# Reading a minibinder interface on a RelE/ParE family toxin

The starting design is an 83-residue helical minibinder that sits against its target through helix 1, helix 4 and its C-terminal tail. The target is a RelE/ParE family toxin from a type II toxin-antitoxin system of Blastopirellula, possibly a single domain of it. Every structure and binding effect here is computed, not measured.

Target sequence: MSRLRYSADAKTDLTNIAAHIAGDEPIAARRWLSKLREKCRFIASQPDIGDVREELGSDIRATALGRYVIYFRHRASGVEIVRILPGDCDPMYQQL

Starting design: MEHLYRVITRKMAEDIRSVGDLPAAELAQQPADDPERHLREVLEKFAARTAGSSDPRVLRALERVRGLYDTYAAAAQIHRESQ

Modelled complex:
Amino acid sequence: MSRLRYSADAKTDLTNIAAHIAGDEPIAARRWLSKLREKCRFIASQPDIGDVREELGSDIRATALGRYVIYFRHRASGVEIVRILPGDCDPMYQQL
Amino acid sequence: MEHLYRVITRKMAEDIRSVGDLPAAELAQQPADDPERHLREVLEKFAARTAGSSDPRVLRALERVRGLYDTYAAAAQIHRESQ
Repeated sequence: MSRLRYSADAKTDLTNIAAHIAGDEPIAARRWLSKLREKCRFIASQPDIGDVREELGSDIRATALGRYVIYFRHRASGVEIVRILPGDCDPMYQQL
Repeated sequence: MEHLYRVITRKMAEDIRSVGDLPAAELAQQPADDPERHLREVLEKFAARTAGSSDPRVLRALERVRGLYDTYAAAAQIHRESQ
């Protein structure tokens, strides 16, 4: 079983998203975090999912979660979630 | 975590105040050294004061306050697991 880790930037991303959702609908924020965790565990269990996004960095892959895109990479020790950004955000202008 | 905490305490206070529990609403907005424990304490006090109510507005407020606590706790756990 691959390990699942969140980068410091990814932790900040998910926390800011949760705060934004919680400001509008408290129960939706909890549900979103549950869906995020479930999707990330699925990513860790399926090493080849997502689209290769090599232009963003070595071994970067991406897959969607609703309106957001999860950027991740595989490492020898498991999966690292690198960033979680809105789908209309241009990742080339973000630090990955 | 600070931004999420501020949003959550504000929303908890709003929901609790909306059903008249002013002491619990004031507690929610107090500063705390241990944010997760503080939010759990607010939830527990609000739940205890509203125990046995069948008022739909109270039940909805309790559901939302519990959701806010669970949101903070889940985010905090993610931060700890990646250490």

On binder helix 1, L4 rests on target T15, A18 and A19, V7 meets target A22, and K11 hydrogen-bonds to the backbone of target G23. Binder helix 4 runs past target P26, I27, A29 and R30, then sets its I78 against target Y6, L14 and R37. Nearby, binder H79 hydrogen-bonds to target K11 and T15, binder E81 forms a salt bridge with target R37, and binder S82 bonds to the backbone of target Y6.

Swaps always refer to the binder. Each design is built on, and compared with, the best so far, called the working design.

## The two helices and their flanks

The first design combines H3N, V7A and D15N in helix 1 with A75W in helix 4, and shows reduced predicted binding. Binder N3 gains a hydrogen bond to target N16, and W75 gains one to target T15. However, the smaller A7 no longer reaches target A22, N15 has no steady partner, and binder E63 and R64 lose target I27 and P26. No single swap can be blamed, but new hydrogen bonds clearly do not guarantee a better prediction.

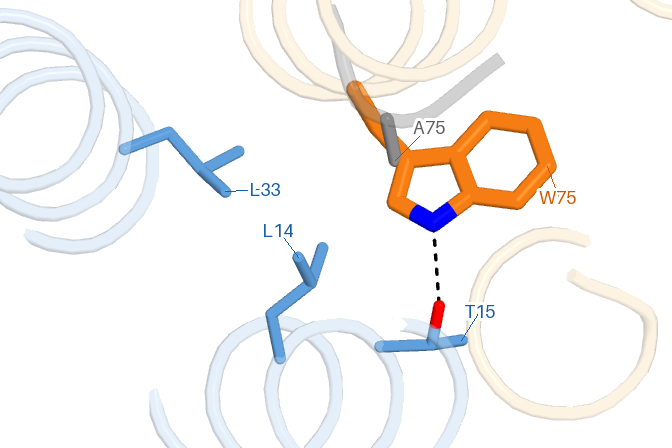
A75W near target L14, T15 and L33, with the old side chain gray, the new one orange and target residues blue. Throughout, dashed lines are the polar contacts of just the one model drawn; the description keeps to bonds found in a majority of the models.

Next come M1L at the N-terminus and R64L, L68Y and D70E in helix 4. The predicted consequence is greatly weakened binding. Binder L1 skims target T15 as methionine did, Y68 still meets target P26, and E70 still meets target R30. Binder L64 only grazes P26, and binder L4 loses target A18. These modest shifts do not explain so large a drop.

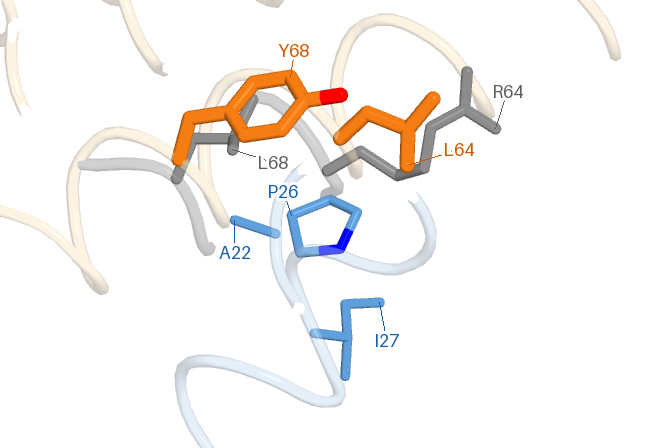
L68Y and R64L beside target A22, P26 and I27.

In the computational screen, the combination of M1Q, L4M and D15V near the N-terminus with S82R in the tail is predicted to weaken binding greatly. Binder Q1 and V15 make little or no contact, while M4 gives up target A19. The long R82 loses the serine's hydrogen bond to the backbone of target Y6, and binder K11 loses its bond to target G23. Loosening at both ends of the site may account for the result.

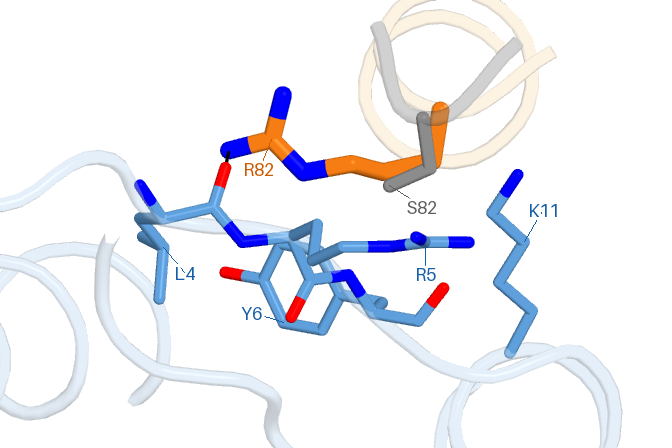
S82R beside target L4, R5, Y6 and K11.

With P56S, early in helix 4, predicted binding seems level with the working design. Neither proline nor serine makes steady contact with the target, so the change in backbone flexibility apparently matters little to the interface.

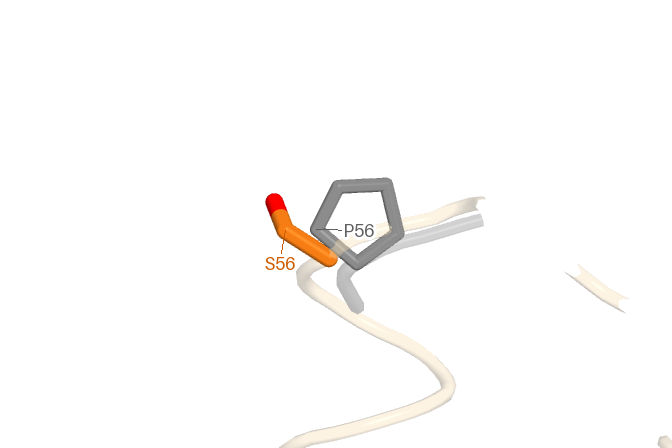
P56S, with no target residue close enough to be drawn.

As I read the prediction, R64K in helix 4 is a non-event for binding. Lysine lies against target P26 as arginine does. Both offer a long hydrocarbon stem, which is probably all this contact needs.

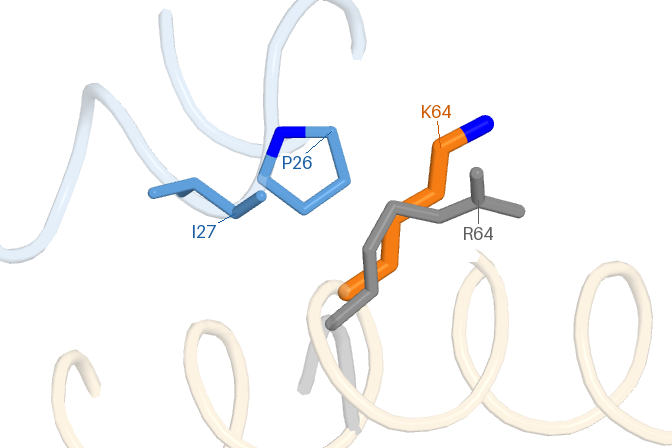
R64K beside target P26 and I27.

The V7Q design, altered in helix 1, shows reduced predicted binding. Valine rests on target A22, whereas glutamine only brushes target A19 and G23, and binder R64 also slips off target P26. This alanine-rich surface offers little to a polar amide. Together with the design containing V7A, this suggests that a compact, branched hydrophobic residue suits the spot.

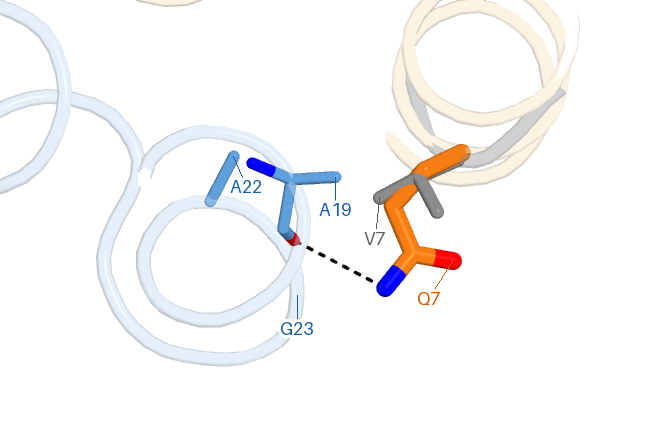
V7Q near target A19, A22 and G23.

## Polar contacts at either end of the site

The predicted consequence of E81D, at the end of helix 4, is preserved binding. Aspartate keeps the charge but is one carbon shorter, and the salt bridge to target R37 disappears. That bridge seems to contribute little, as is common for ion pairs exposed to water. A tie leaves the working design unchanged.

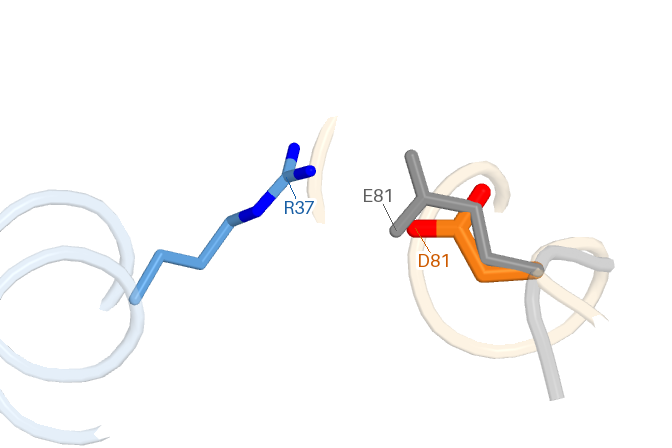
E81D near target R37.

H79R, also in helix 4, is computed to weaken binding. Arginine still lies against target K11 and bonds to target T15, though its hydrogen bond with K11 now goes to that residue's backbone. The contacts hardly explain the loss. One possibility is that a full positive charge is unwelcome beside the target's lysine.

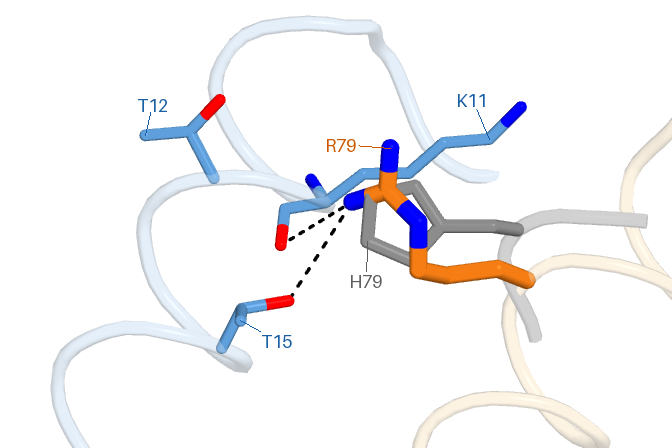
H79R beside target K11, T12 and T15.

With K11H in helix 1, predicted binding seems higher than for the working design. Histidine stays against target G23 but gives up the lysine's hydrogen bond, and binder V7 loses target A22. Meanwhile, binder R64 and T71 gain bonds to the backbone of target D24 and P26, respectively. Glycine leaves its backbone exposed, and a flat ring may settle there in a way that seats helix 4 better. K11H enters the working design.

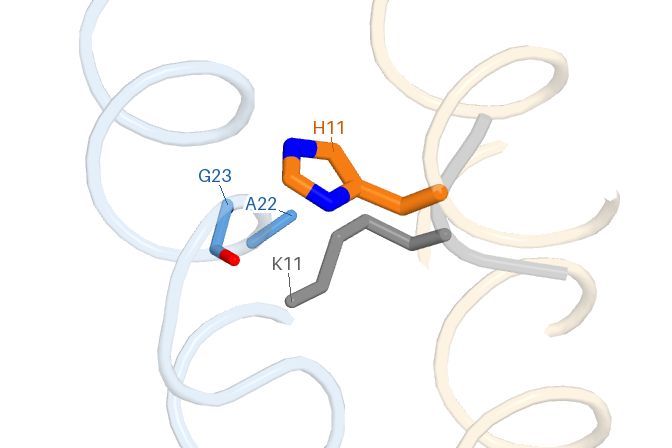
K11H beside target A22 and G23.

## The hydrophobic patch and the glycine contact

I read the helix 4 combination E63D, L68I, A74T and I78V as a large predicted loss for binding. The shorter D63 loses target I27, and T74 keeps target L33 but loses target R30. Binder I68 and V78 retain their partners, while H11 shifts from target G23 to A22. All the incoming residues favor helices less than those they replace, which may add to the cost, but their separate effects are unknown.

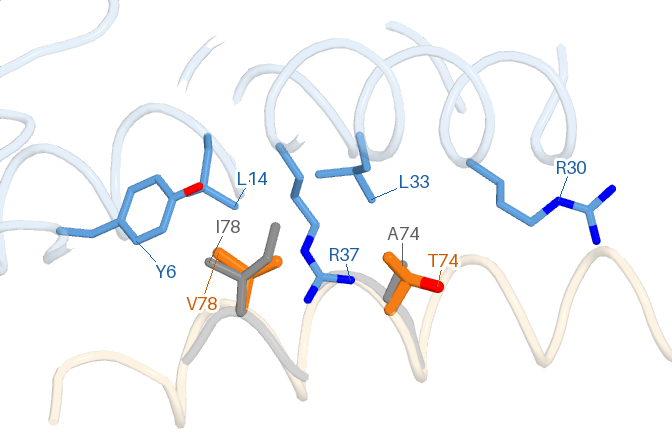
I78V and A74T near target Y6, L14, R30, L33 and R37.

The I78M design shows reduced predicted binding. Methionine keeps the isoleucine's partners, target Y6, L14 and R37, and reaches on to target L33 and L36, while binder R64 loses its bond to target D24. Touching more residues need not mean fitting better. This largely hydrophobic patch may prefer the size and firm, branched shape of isoleucine to a longer, flexible chain.

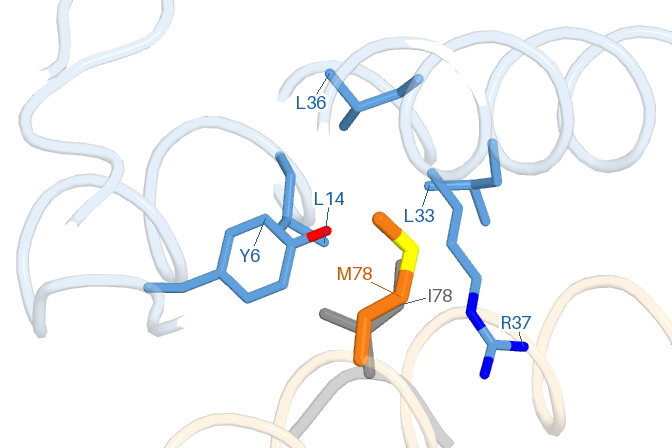
I78M among target Y6, L14, L33, L36 and R37.

For H11Q in helix 1, the predicted consequence is weakened binding. Glutamine makes only glancing contact with target G23, and the bond from binder R64 to target D24 is lost, although binder H79 regains a backbone bond to target K11. Histidine now outperforms both lysine and glutamine here, which supports the idea that its ring suits the glycine surface.

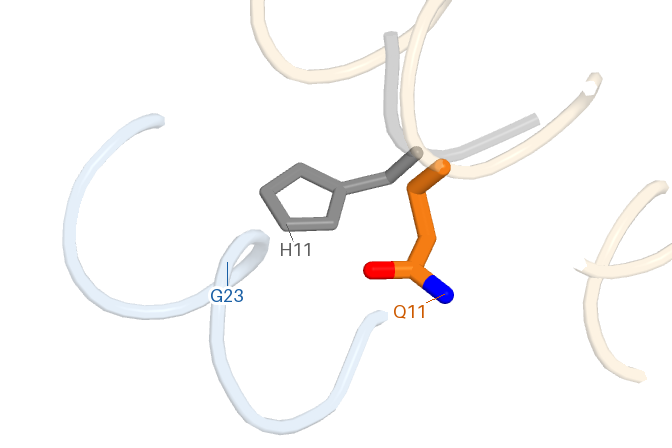
H11Q beside target G23.

The screen predicts that G67S, A74E and I78K in helix 4, together with Q83E in the tail, weaken binding greatly. No reliable arrangement of the complex emerges, so the new contacts cannot be read. In the working design, binder A74 lies against target R30 and L33, and I78 occupies the hydrophobic patch. Burying charges there would be costly, a plausible cause that this combination does not isolate.

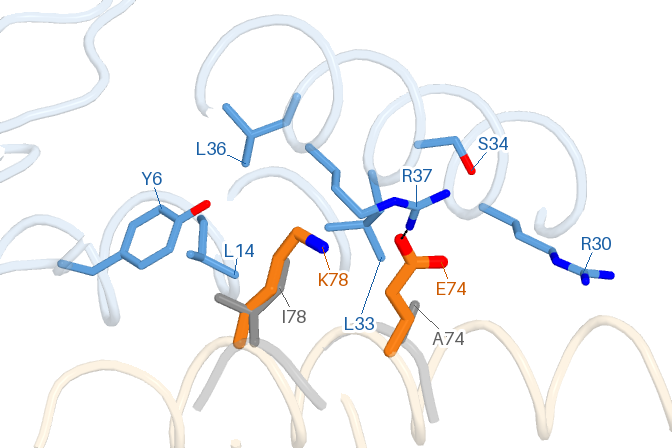
I78K and A74E with target Y6, L14, R30, L33, S34, L36 and R37.

## Along helix 4 to the tail

With Q77R in helix 4, predicted binding seems higher than for the working design. Glutamine only skims target R37, and arginine brings a like charge close to it, so the contacts do not explain the gain. Arginines can stack their flat ends, and binder E81 may offset the repulsion, but both ideas are conjecture. Q77R is carried forward.

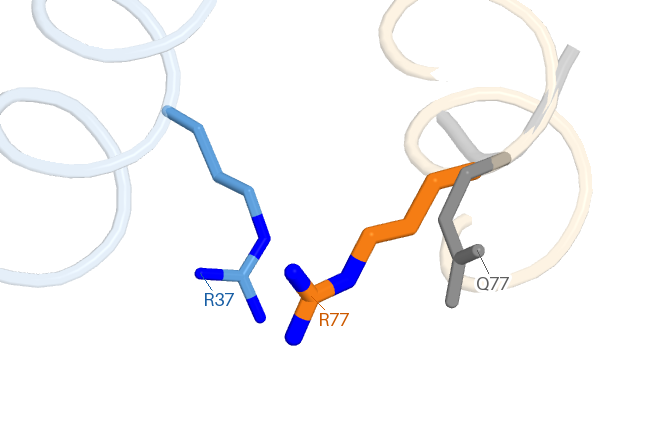
Q77R beside target R37.

The way I see it, I8L in helix 1 with G67E, L68F and T71V in helix 4 is a predicted gain for binding. Binder L8 grazes target A22 as isoleucine did. E67 lies against target P26 and I27, which glycine hardly reached, and F68 keeps the contact with P26. V71 trades threonine's backbone hydrogen bonds for nonpolar contact with target P26, A29 and R30.

Elsewhere, binder E63 and R64 release their partners, R77 settles against target R37, I78 reaches target L33, and Q83 pairs backbone to backbone with target L4. Better coverage around the proline and a steadier helix without glycine may both help. No swap earns individual credit, and all four enter the working design.

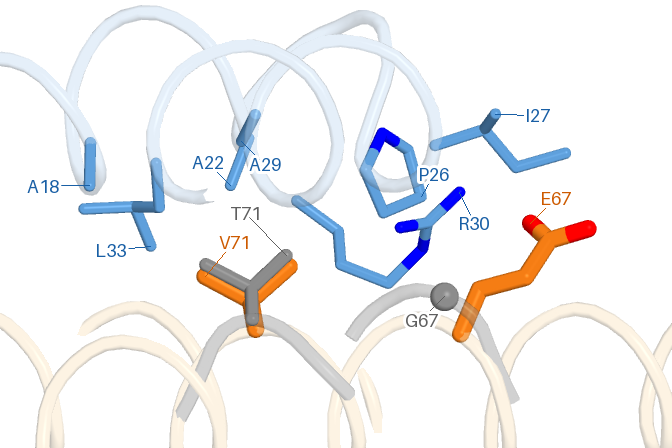
T71V and G67E near target A18, A22, P26, I27, A29, R30 and L33.

The Q83F design, changed at the C-terminus, shows reduced predicted binding. Glutamine lies against target R3 and hydrogen-bonds to the backbone of target L4 through both its side chain and its own backbone. Phenylalanine loses these bonds and only brushes target R3, L4 and R5. Although binder I78 regains target L14, this exposed strand seems to favor a polar partner.

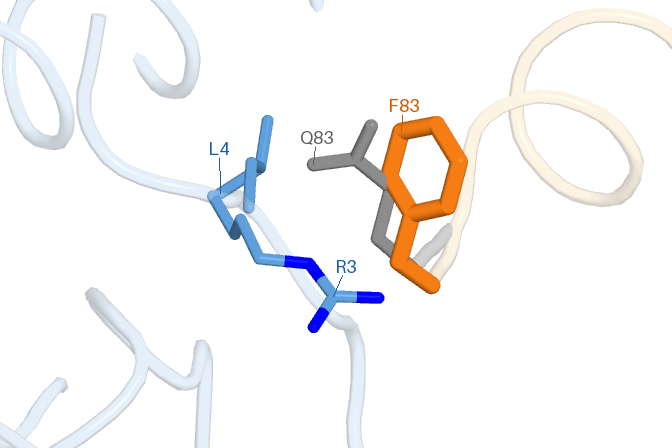
Q83F beside target R3 and L4.

## The whole interface

The best design overall carries I8L, K11H, G67E, L68F, T71V and Q77R. Its predicted binding is far better than that of the start, and its interface is modelled with confidence.

Final design: MEHLYRVLTRHMAEDIRSVGDLPAAELAQQPADDPERHLREVLEKFAARTAGSSDPRVLRALERVREFYDVYAAAARIHRESQ

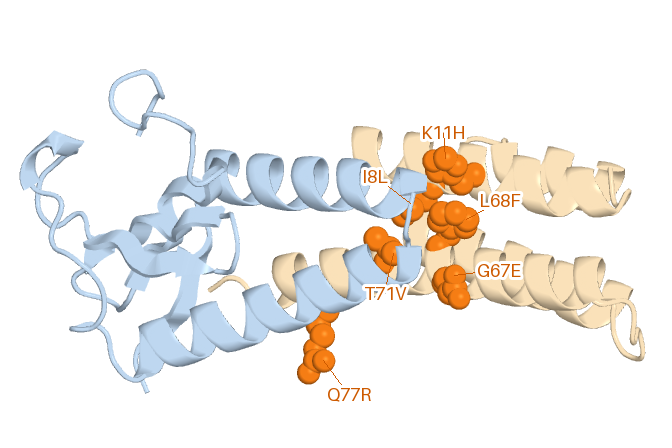
The whole final complex, with the target pale blue, the binder pale orange and side chains that differ from the start shown as orange spheres.

The predictions favor a binder that covers the target's nonpolar surfaces with well-fitted side chains. On binder helix 1, that means L4 and V7 against the target's alanine-rich stretch and a histidine ring at position 11 against target G23. On helix 4, E67, F68 and V71 are favored as a group around target P26, with D70 against target R30, a small A74 against target L33, and isoleucine at position 78 among target Y6, L33 and R37.

Toward the C-terminus, the predictions favor binder R77 beside target R37, H79 beside target K11, and polar S82 and Q83 bonding to the backbone of the target strand. They tolerate the swaps tried singly at binder positions 56, 64 and 81. They disfavor glutamine at binder positions 7 and 11, methionine at 78, arginine at 79 and phenylalanine at 83. With less certainty, since the evidence comes from combined swaps, they also argue against charges at 74 and 78 and a long side chain at 82.